# Side-chain changes in a minibinder against an FTP domain-containing protein

The target was an FTP domain-containing protein from Hymenobacter glacialis.

Target sequence: MKILHPAIALLTLLTSLSGCAKVDGPTPDGDKSCLEKQEVPVSAHSISANEKATVDQLFTANGIDKRNFRYIRYSRGELKTYYPPYATFDEQVVRVEEYANGIRVFTGQLIFLFRNGAFSSRTGSASEAFSLDATPNATPESIGVVFRAALKEYGDPGPQPCVVVEFGYYNLNAGTGNAPERLVKAWKASRKGSEYPFAYVEDREGKLIYYDNGIRTFR

Starting binder: MSEKERQARAIVEELIRLLKEHEGIDADLEEAEVLDFQQSDDPDIRFLKVILIDLSTDEEDEYEVFAEVREEDGKLKIAVSRLQIPDRPRSS

A model of the two together, with the target as the first chain:
């Protein structure tokens, strides 16, 4: 019974990981890390219903397949050229997050531009269908450890933050010209309620891919 | 400084010059904050999102600028699609 009691307590903690990761006692305290696993479905758009209707219409009118796009931002305004011939266009801009196999492609953040209702250009390329599964190798806890270490190394560690982690895909060759797509399973980690800082962590070995503190200057 | 950072710096420098000429905005390159810099599906077009501080007023207002950048014959051709002053509760 002696050894079995400690092992049972550990197994109980592990078996409730998905359900009790957020609440392991009455309140979080300073000796515990706050960790939440986030799952955001493709249908959980971040724009208003009226904006969504407009984007749906724009995509459909321009033959753009929208099935795997989560709409993040819509804006409309004037595009004004600062070079001859000087012109003004009615421009609409749509930012989306790309999904594959029901999970996010973190490097698949696309911007679509429309001039006078017609598709003009897009950032990035949609990812192709893959043989990668949607089953994590790492645990949310192990990803949280990596992110907290990165906070300490690259930023102000401050008080222990609540960390939010999300499982997805990451293209290791994103932003590399003509390089073939190289998707891996990965995690995004960030502080709860904050856009920055955040990190991407590779799933299989828990290696930090990228850390972004949101500060960009030319000094 | 990386090559991507050098390219972004050159574009922001030209954007600041054009904003002064066309909009009367006086911004400092060294205080510029590039939020996004991406290649479009057209190899000649890039997109830039930058925060600039307008130094022409005591309030030092921030502008969010979204720009479409085309390079033709070694020249930068910039079009601006968003030039916004953030909402401000004060003016005293």
């Amino acid at each position: 019974m002696k050894i079995l009691h400690p092992a049972i307590a550990l197994l109980t903690l592990l078996t409730s990981l998905s359900g009790c990761a957020k609440v392991d006692g009455p309140t979080p305290d300073g000796d515990k890390s706050c960790l939440e696993k986030q799952e955001v479905p493709v249908s959980a758009h971040s724009i208003s219903a009226n904006e969504k209707a407009t984007v749906d219409q724009l995509f459909t009118a321009n033959g753009i397949d929208k099935r795997n796009f989560r709409y993040i931002r819509y804006s409309r305004g004037e595009l004004k050229t600062y070079y001859p011939p000087y012109a003004t266009f009615d421009e609409q801009v749509v930012r989306v997050e790309e999904y594959a196999n029901g999970i996010r492609v973190f490097t698949g953040q696309l911007i679509f531009l429309f001039r006078n209702g017609a598709f003009s250009s897009r950032t990035g390329s949609a990812s192709e269908a893959f043989s990668l599964d949607a089953t994590p190798n790492a645990t949310p806890e192990s990803i949280g450890v990596v992110f907290r270490a990165a906070l300490k190394e690259y930023g102000d560690p401050g008080p222990q933050p609540c960390v939010v982690v999300e499982f997805g895909y990451y293209n290791l060759n994103a932003g590399t010209g003509n390089a073939p797509e190289r998707l891996v399973k990965a995690w995004k980690a960030s502080r709860k309620g904050s856009e920055y800082p955040f990190a991407y962590v590779e799933d299989r070995e828990g290696k930090l891919i990228y850390y972004d503190n949101g500060i960009r200057t030319f000094r | 400084m990386s090559e991507k950072e050098r390219q972004a710096r050159a574009i922001v420098e030209e954007l600041i010059r054009l904003l002064k000429e066309h909009e009367g905005i006086d911004a400092d390159l060294e205080e510029a904050e590039v939020l996004d810099f991406q290649q479009s599906d057209d190899p000649d077009i890039r997109f830039l999102k930058v925060i600039l501080i307008d130094l022409s007023t005591d309030e030092e207002d921030e502008y969010e600028v979204f720009a479409e950048v085309r390079e033709e014959d070694g020249k930068l051709k910039i079009a601006v699609s968003r030039l916004q002053i953030p909402d401000r509760p004060r003016s005293s």

All structures and binding outcomes below were predicted in silico rather than measured.

## E23→Q

In the binder's first helix, E23 formed a salt bridge with target K80, and hydrogen-bonded to and packed against target Y82. E23→Q was likely a poorer binder than the starting design, the first running best. Glutamine kept only the hydrogen bond, suggesting that the charge mattered.

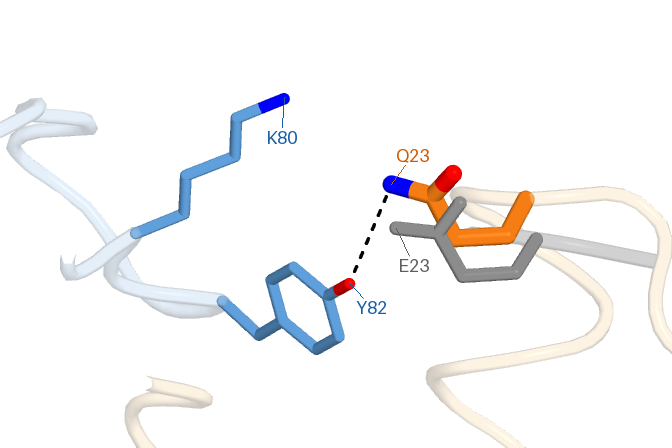
E23→Q beside target K80 and Y82, with the old side chain gray, the new one orange and target residues blue. The close-ups each come from a single predicted structure, whose polar contacts are dashed; the discussion ignores those that don't recur across predictions.

## Q84→F

Binder loop residue Q84 had no persistent target contact. In silico, the Q84→F variant's affinity was on par with the running best. The ring found no lasting partner either.

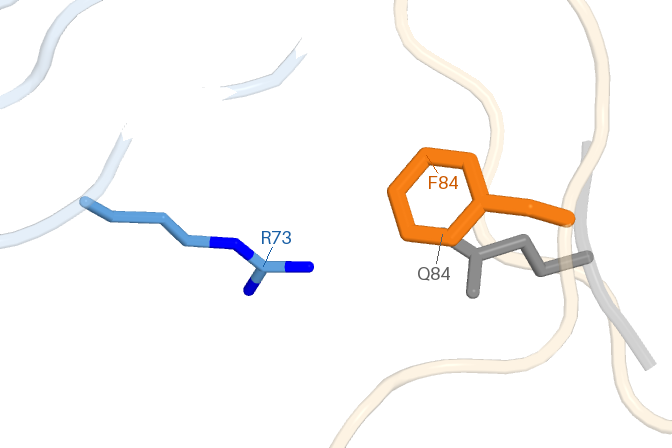
Q84→F near target R73.

## V80→G and Q84→F

V80, on the binder's fourth strand, paired backbones with target K80 and packed against target Y82, while Q84 lacked a partner. The variant was predicted to be a far weaker binder, and no reliable pose emerged. Since Q84→F alone was neutral, glycine probably did the damage by removing packing and loosening the strand.

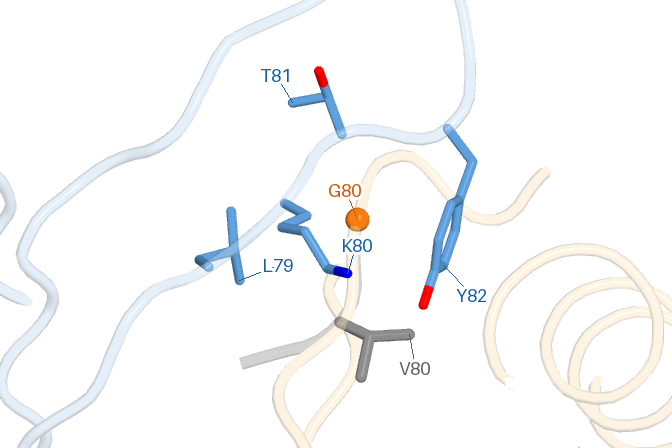
V80→G beside target L79, K80, T81 and Y82.

## I78→V

Binder I78, on the same strand, hydrogen-bonded to target Y82 through the backbone. Predicted binding was essentially unaffected by I78→V. The bond survived, plausibly because valine is also β-branched and suits a strand.

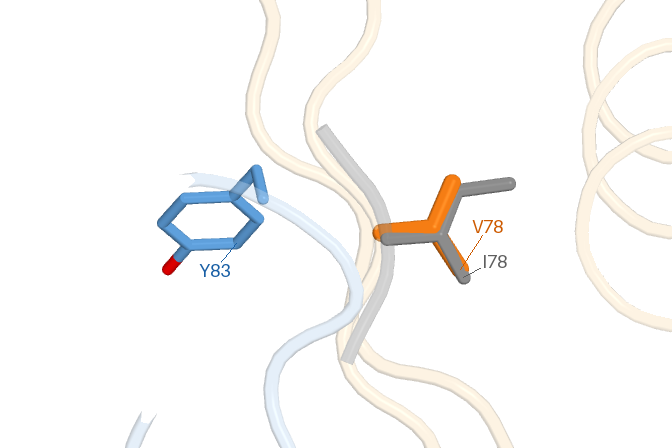
I78→V near target Y83.

## V34→Q and V80→L

V34, on the binder's first strand, rested against target F218, and V80 against target Y82. Binding-wise, the variant was predicted to be impaired. Its pose was uncertain, and either change could have disturbed a hydrophobic contact.

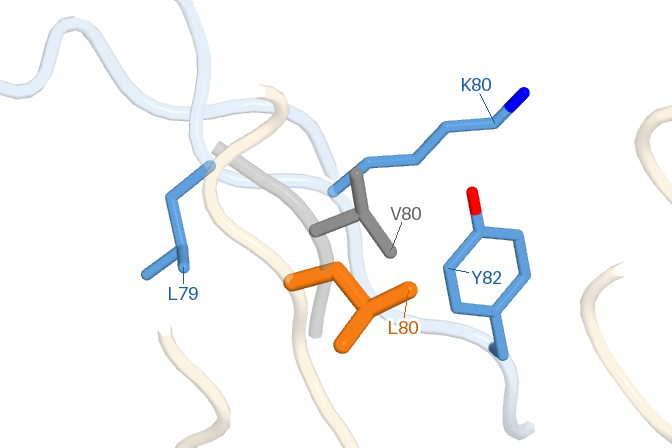
V80→L beside target L79, K80 and Y82.

## E33→R and S81→I

Binder E33 lay against target R216, while S81 touched target L79 and hydrogen-bonded to target E91. Together, the changes likely made a better binder than the running best, and both were carried forward. R33 still met R216, and I81 packed on L79 and E91. Greater nonpolar coverage of the target's sheet may have helped, though neither change was isolated.

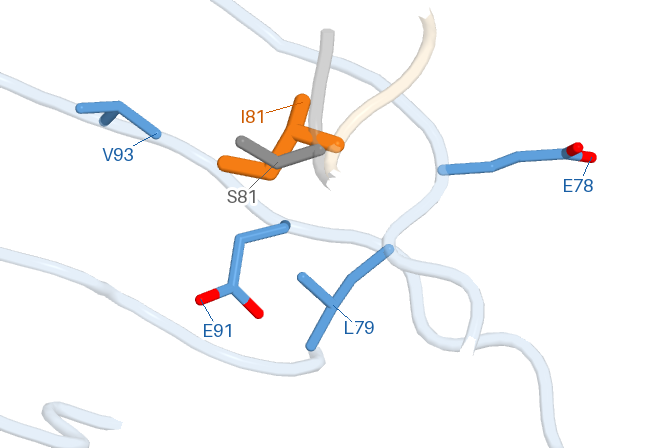
S81→I beside target E78, L79, E91 and V93.

## E5→L

E5, in the binder's first helix, only grazed target F218. In silico, the E5→L variant's affinity improved greatly, and it became the running best. Leucine packed against target R216 and F218, and binder V34 gained a backbone hydrogen bond to R216. Covering the aromatic ring probably helped secure this target loop against the binder's strand.

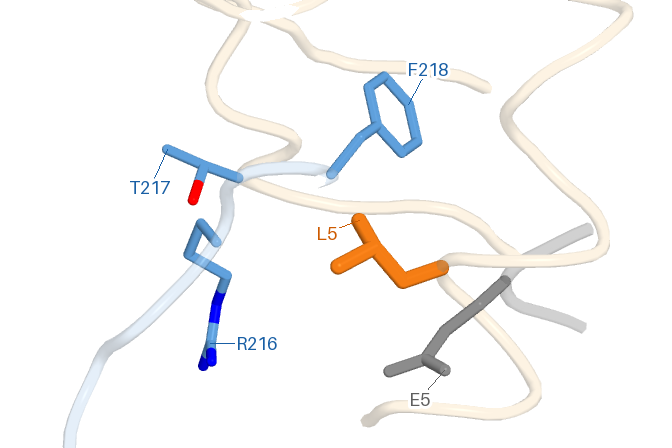
E5→L beside target R216, T217 and F218, with the old binder superposed on the new pose.

## R33→E and V80→G

Binder R33 now brushed target R216 and T217, while V80 held target K80 and Y82. The variant was modelled as a much weaker binder. E33 formed a salt bridge with R216, but G80 lost valine's backbone bond and packing, and binder L19 left Y82. Glycine was again the likelier cause.

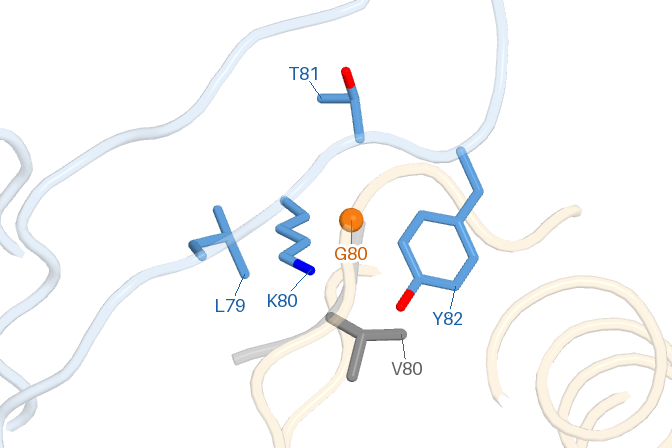
V80→G beside target L79, K80, T81 and Y82.

## R82→F

R82, on the binder's fourth strand, scarcely reached target E78. Predicted binding was diminished by R82→F. The ring packed on target S75, but binder F47 lost target R122. Removing a positive charge near E78 may have contributed.

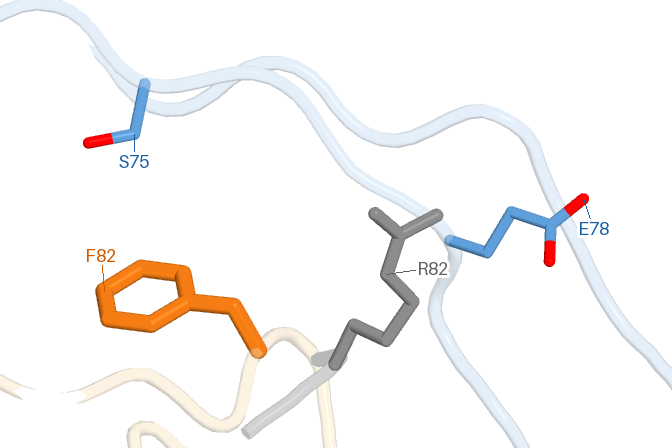
R82→F beside target S75 and E78.

## R70→E and Q84→F

R70, on the binder's third strand, had no stable target contact, and Q84 skimmed target R73. Binding-wise, the variant was predicted to be severely impaired, with no dependable pose. The earlier neutrality of Q84→F cast suspicion on R70→E, but the contacts offered no explanation.

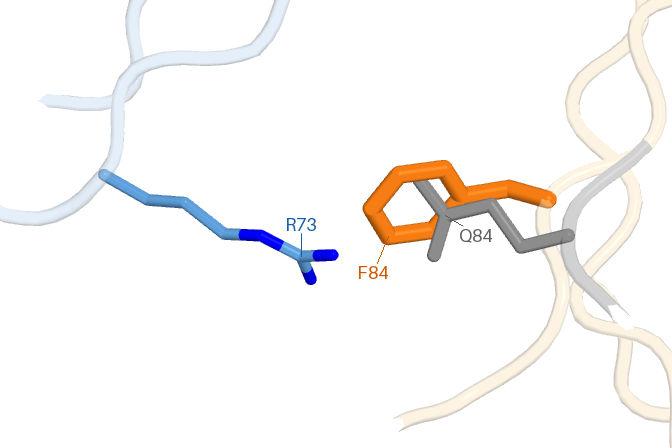
Q84→F near target R73, with the variant superposed on the earlier design's pose.

## R33→E and K49→D

Binder R33 sat at the edge of target R216 and T217, and K49, on the second strand, lay near the like-charged target R73. This pair likely gave a better binder and became the running best. E33 formed a salt bridge with R216, and D49 another with target R95. Acids plausibly suited this arginine-rich surface, although their shares of the gain were unresolved.

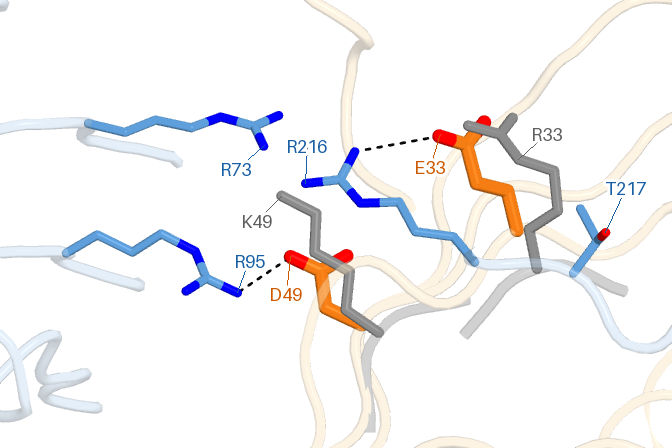
R33→E and K49→D among target R73, R95, R216 and T217.

## H22→I and A79→Q

The binder's helical H22 packed on target Y82 and Y86, and strand residue A79 on target L79 and T81. In silico, affinity declined relative to the running best. I22 reached only Y82, while Q79 kept alanine's partners. Losing Y86 or crowding the paired strands could each have been responsible.

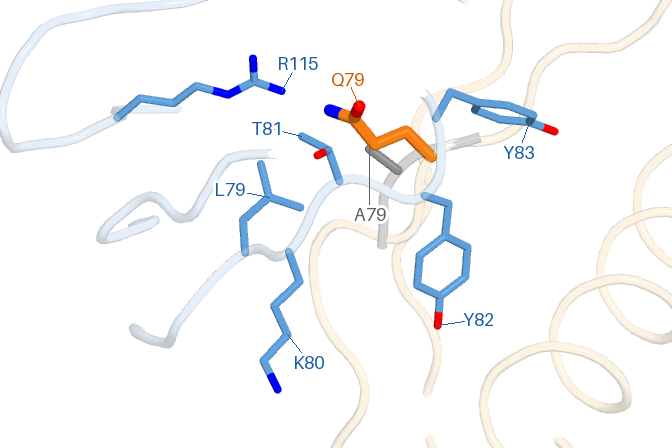
A79→Q among target L79, K80, T81, Y82, Y83 and R115.

## L35→D and P86→F

L35, on the binder's first strand, lightly touched target R216, and loop residue P86 rested on target R73. The variant was expected to be a weaker binder. D35 gained a salt bridge to R216, but binder E33 stopped packing there and F86 found no lasting contact. The losses apparently outweighed the new charge pair.

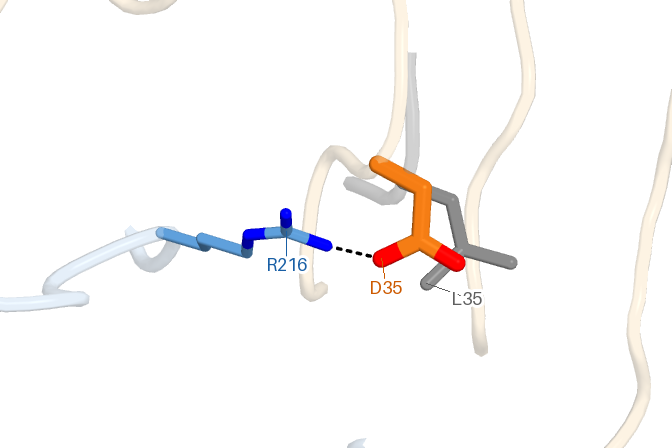
L35→D beside target R216.

## L19→G and I78→L

The binder's helical L19 packed against target Y82, whose backbone paired with I78. Predicted binding was sharply diminished by these changes. The pose shifted, G19 lost contact, and L78 traded the backbone bond for packing on target Y83. Binder L18 also left Y82, suggesting that the pocket around this tyrosine had loosened.

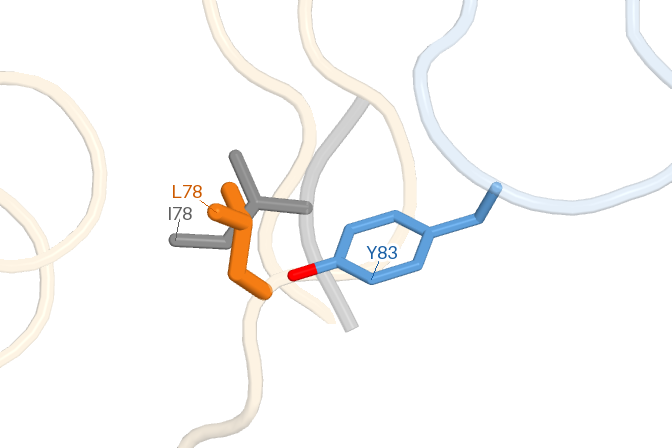
I78→L near target Y83, with the old binder superposed on the new pose.

## V80→I

Binder V80 still paired with target K80 and packed on target Y82. Binding-wise, the V80→I variant was predicted to be impaired. Isoleucine retained both contacts, but binder H22 lost target Y86 and I81 lost target E78. With the glycine and leucine variants, this suggested a space closely fitted to valine.

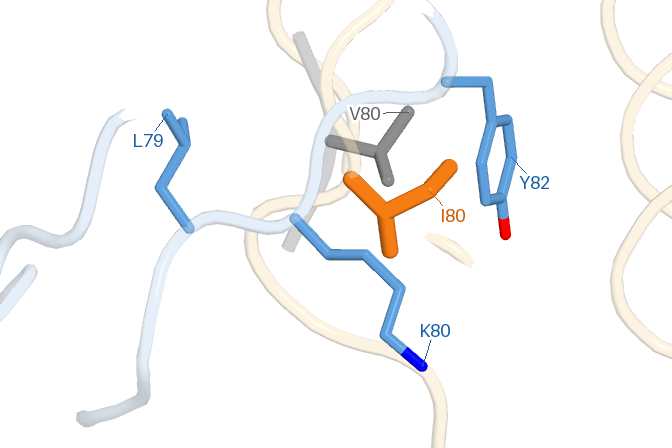
V80→I beside target L79, K80 and Y82.

## E33→R and V80→I

Binder E33 formed a salt bridge with target R216, and V80 engaged target K80 and Y82. The combination was likely a far poorer binder than the running best. I80 kept valine's contacts, but R33 turned to target G214 and I215, and binder L5 lost R216. The drop exceeded that of V80→I alone, implying that position 33 preferred the acid.

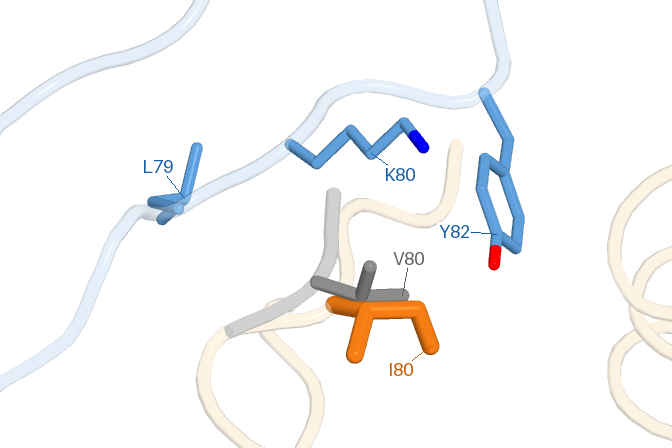
V80→I beside target L79, K80 and Y82.

## L5→Q and V34→W

Binder L5 covered target R216, T217 and F218, while V34 paired with R216 and touched F218. In silico, affinity stayed on par with the running best, which was retained. Both new residues packed on F218. Q5 hydrogen-bonded to the T217 backbone and W34 added contacts with R216, perhaps offsetting the loss of binder E33's salt bridge.

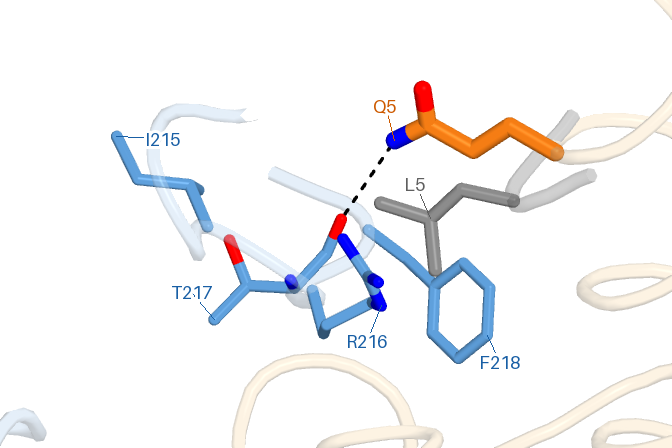
L5→Q beside target I215, R216, T217 and F218.

## L18→I and I78→N

The binder's helical L18 packed on target Y82, and I78 paired with that residue's backbone. The variant was predicted to be a far weaker binder. I18 touched target Y82 and Y83, but N78 lost the backbone bond, and binder K77 and A79 lost packing. Asparagine's low strand propensity may have disrupted the pairing, though L18→I could have contributed.

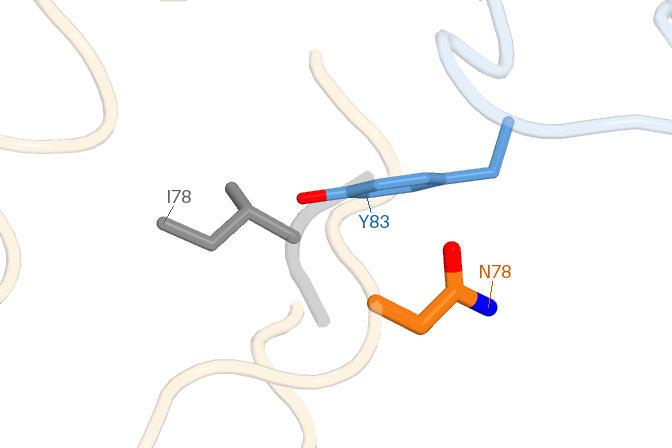
I78→N near target Y83, with the old binder superposed on the new pose.

## The resulting design

The overall best carried E5→L, K49→D and S81→I, with position 33 restored to glutamate. It was predicted to bind far better than the starting design, through a confidently modelled interface.

Final binder: MSEKLRQARAIVEELIRLLKEHEGIDADLEEAEVLDFQQSDDPDIRFLDVILIDLSTDEEDEYEVFAEVREEDGKLKIAVIRLQIPDRPRSS

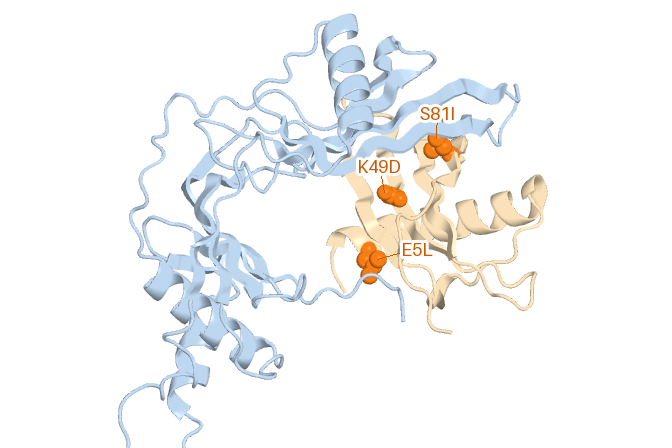
The final complex, with the target pale blue, the binder pale orange and side chains that differ from the start as orange spheres.

## What the target wants from a binder

The predictions favored a binder strand paired with target K80 and Y82, with a β-branched residue at 78 and valine at 80. Binder L18, L19 and H22 enclosed Y82, and isoleucine at 81 accompanied a gain. Target F218 favored nonpolar cover, most clearly from leucine at binder position 5, although glutamine there was tolerated together with tryptophan at 34. Between these sites, binder F47 and F66 covered target I111 and L113, but neither was varied.

Acids were favored at binder positions 23, 33 and 49, facing target K80, R216 and R95, with the last supported only by a paired change. The predictions argued against glycine in the Y82 pocket, larger side chains at 80, phenylalanine at 82, and new contacts gained at the expense of the backbone pairing.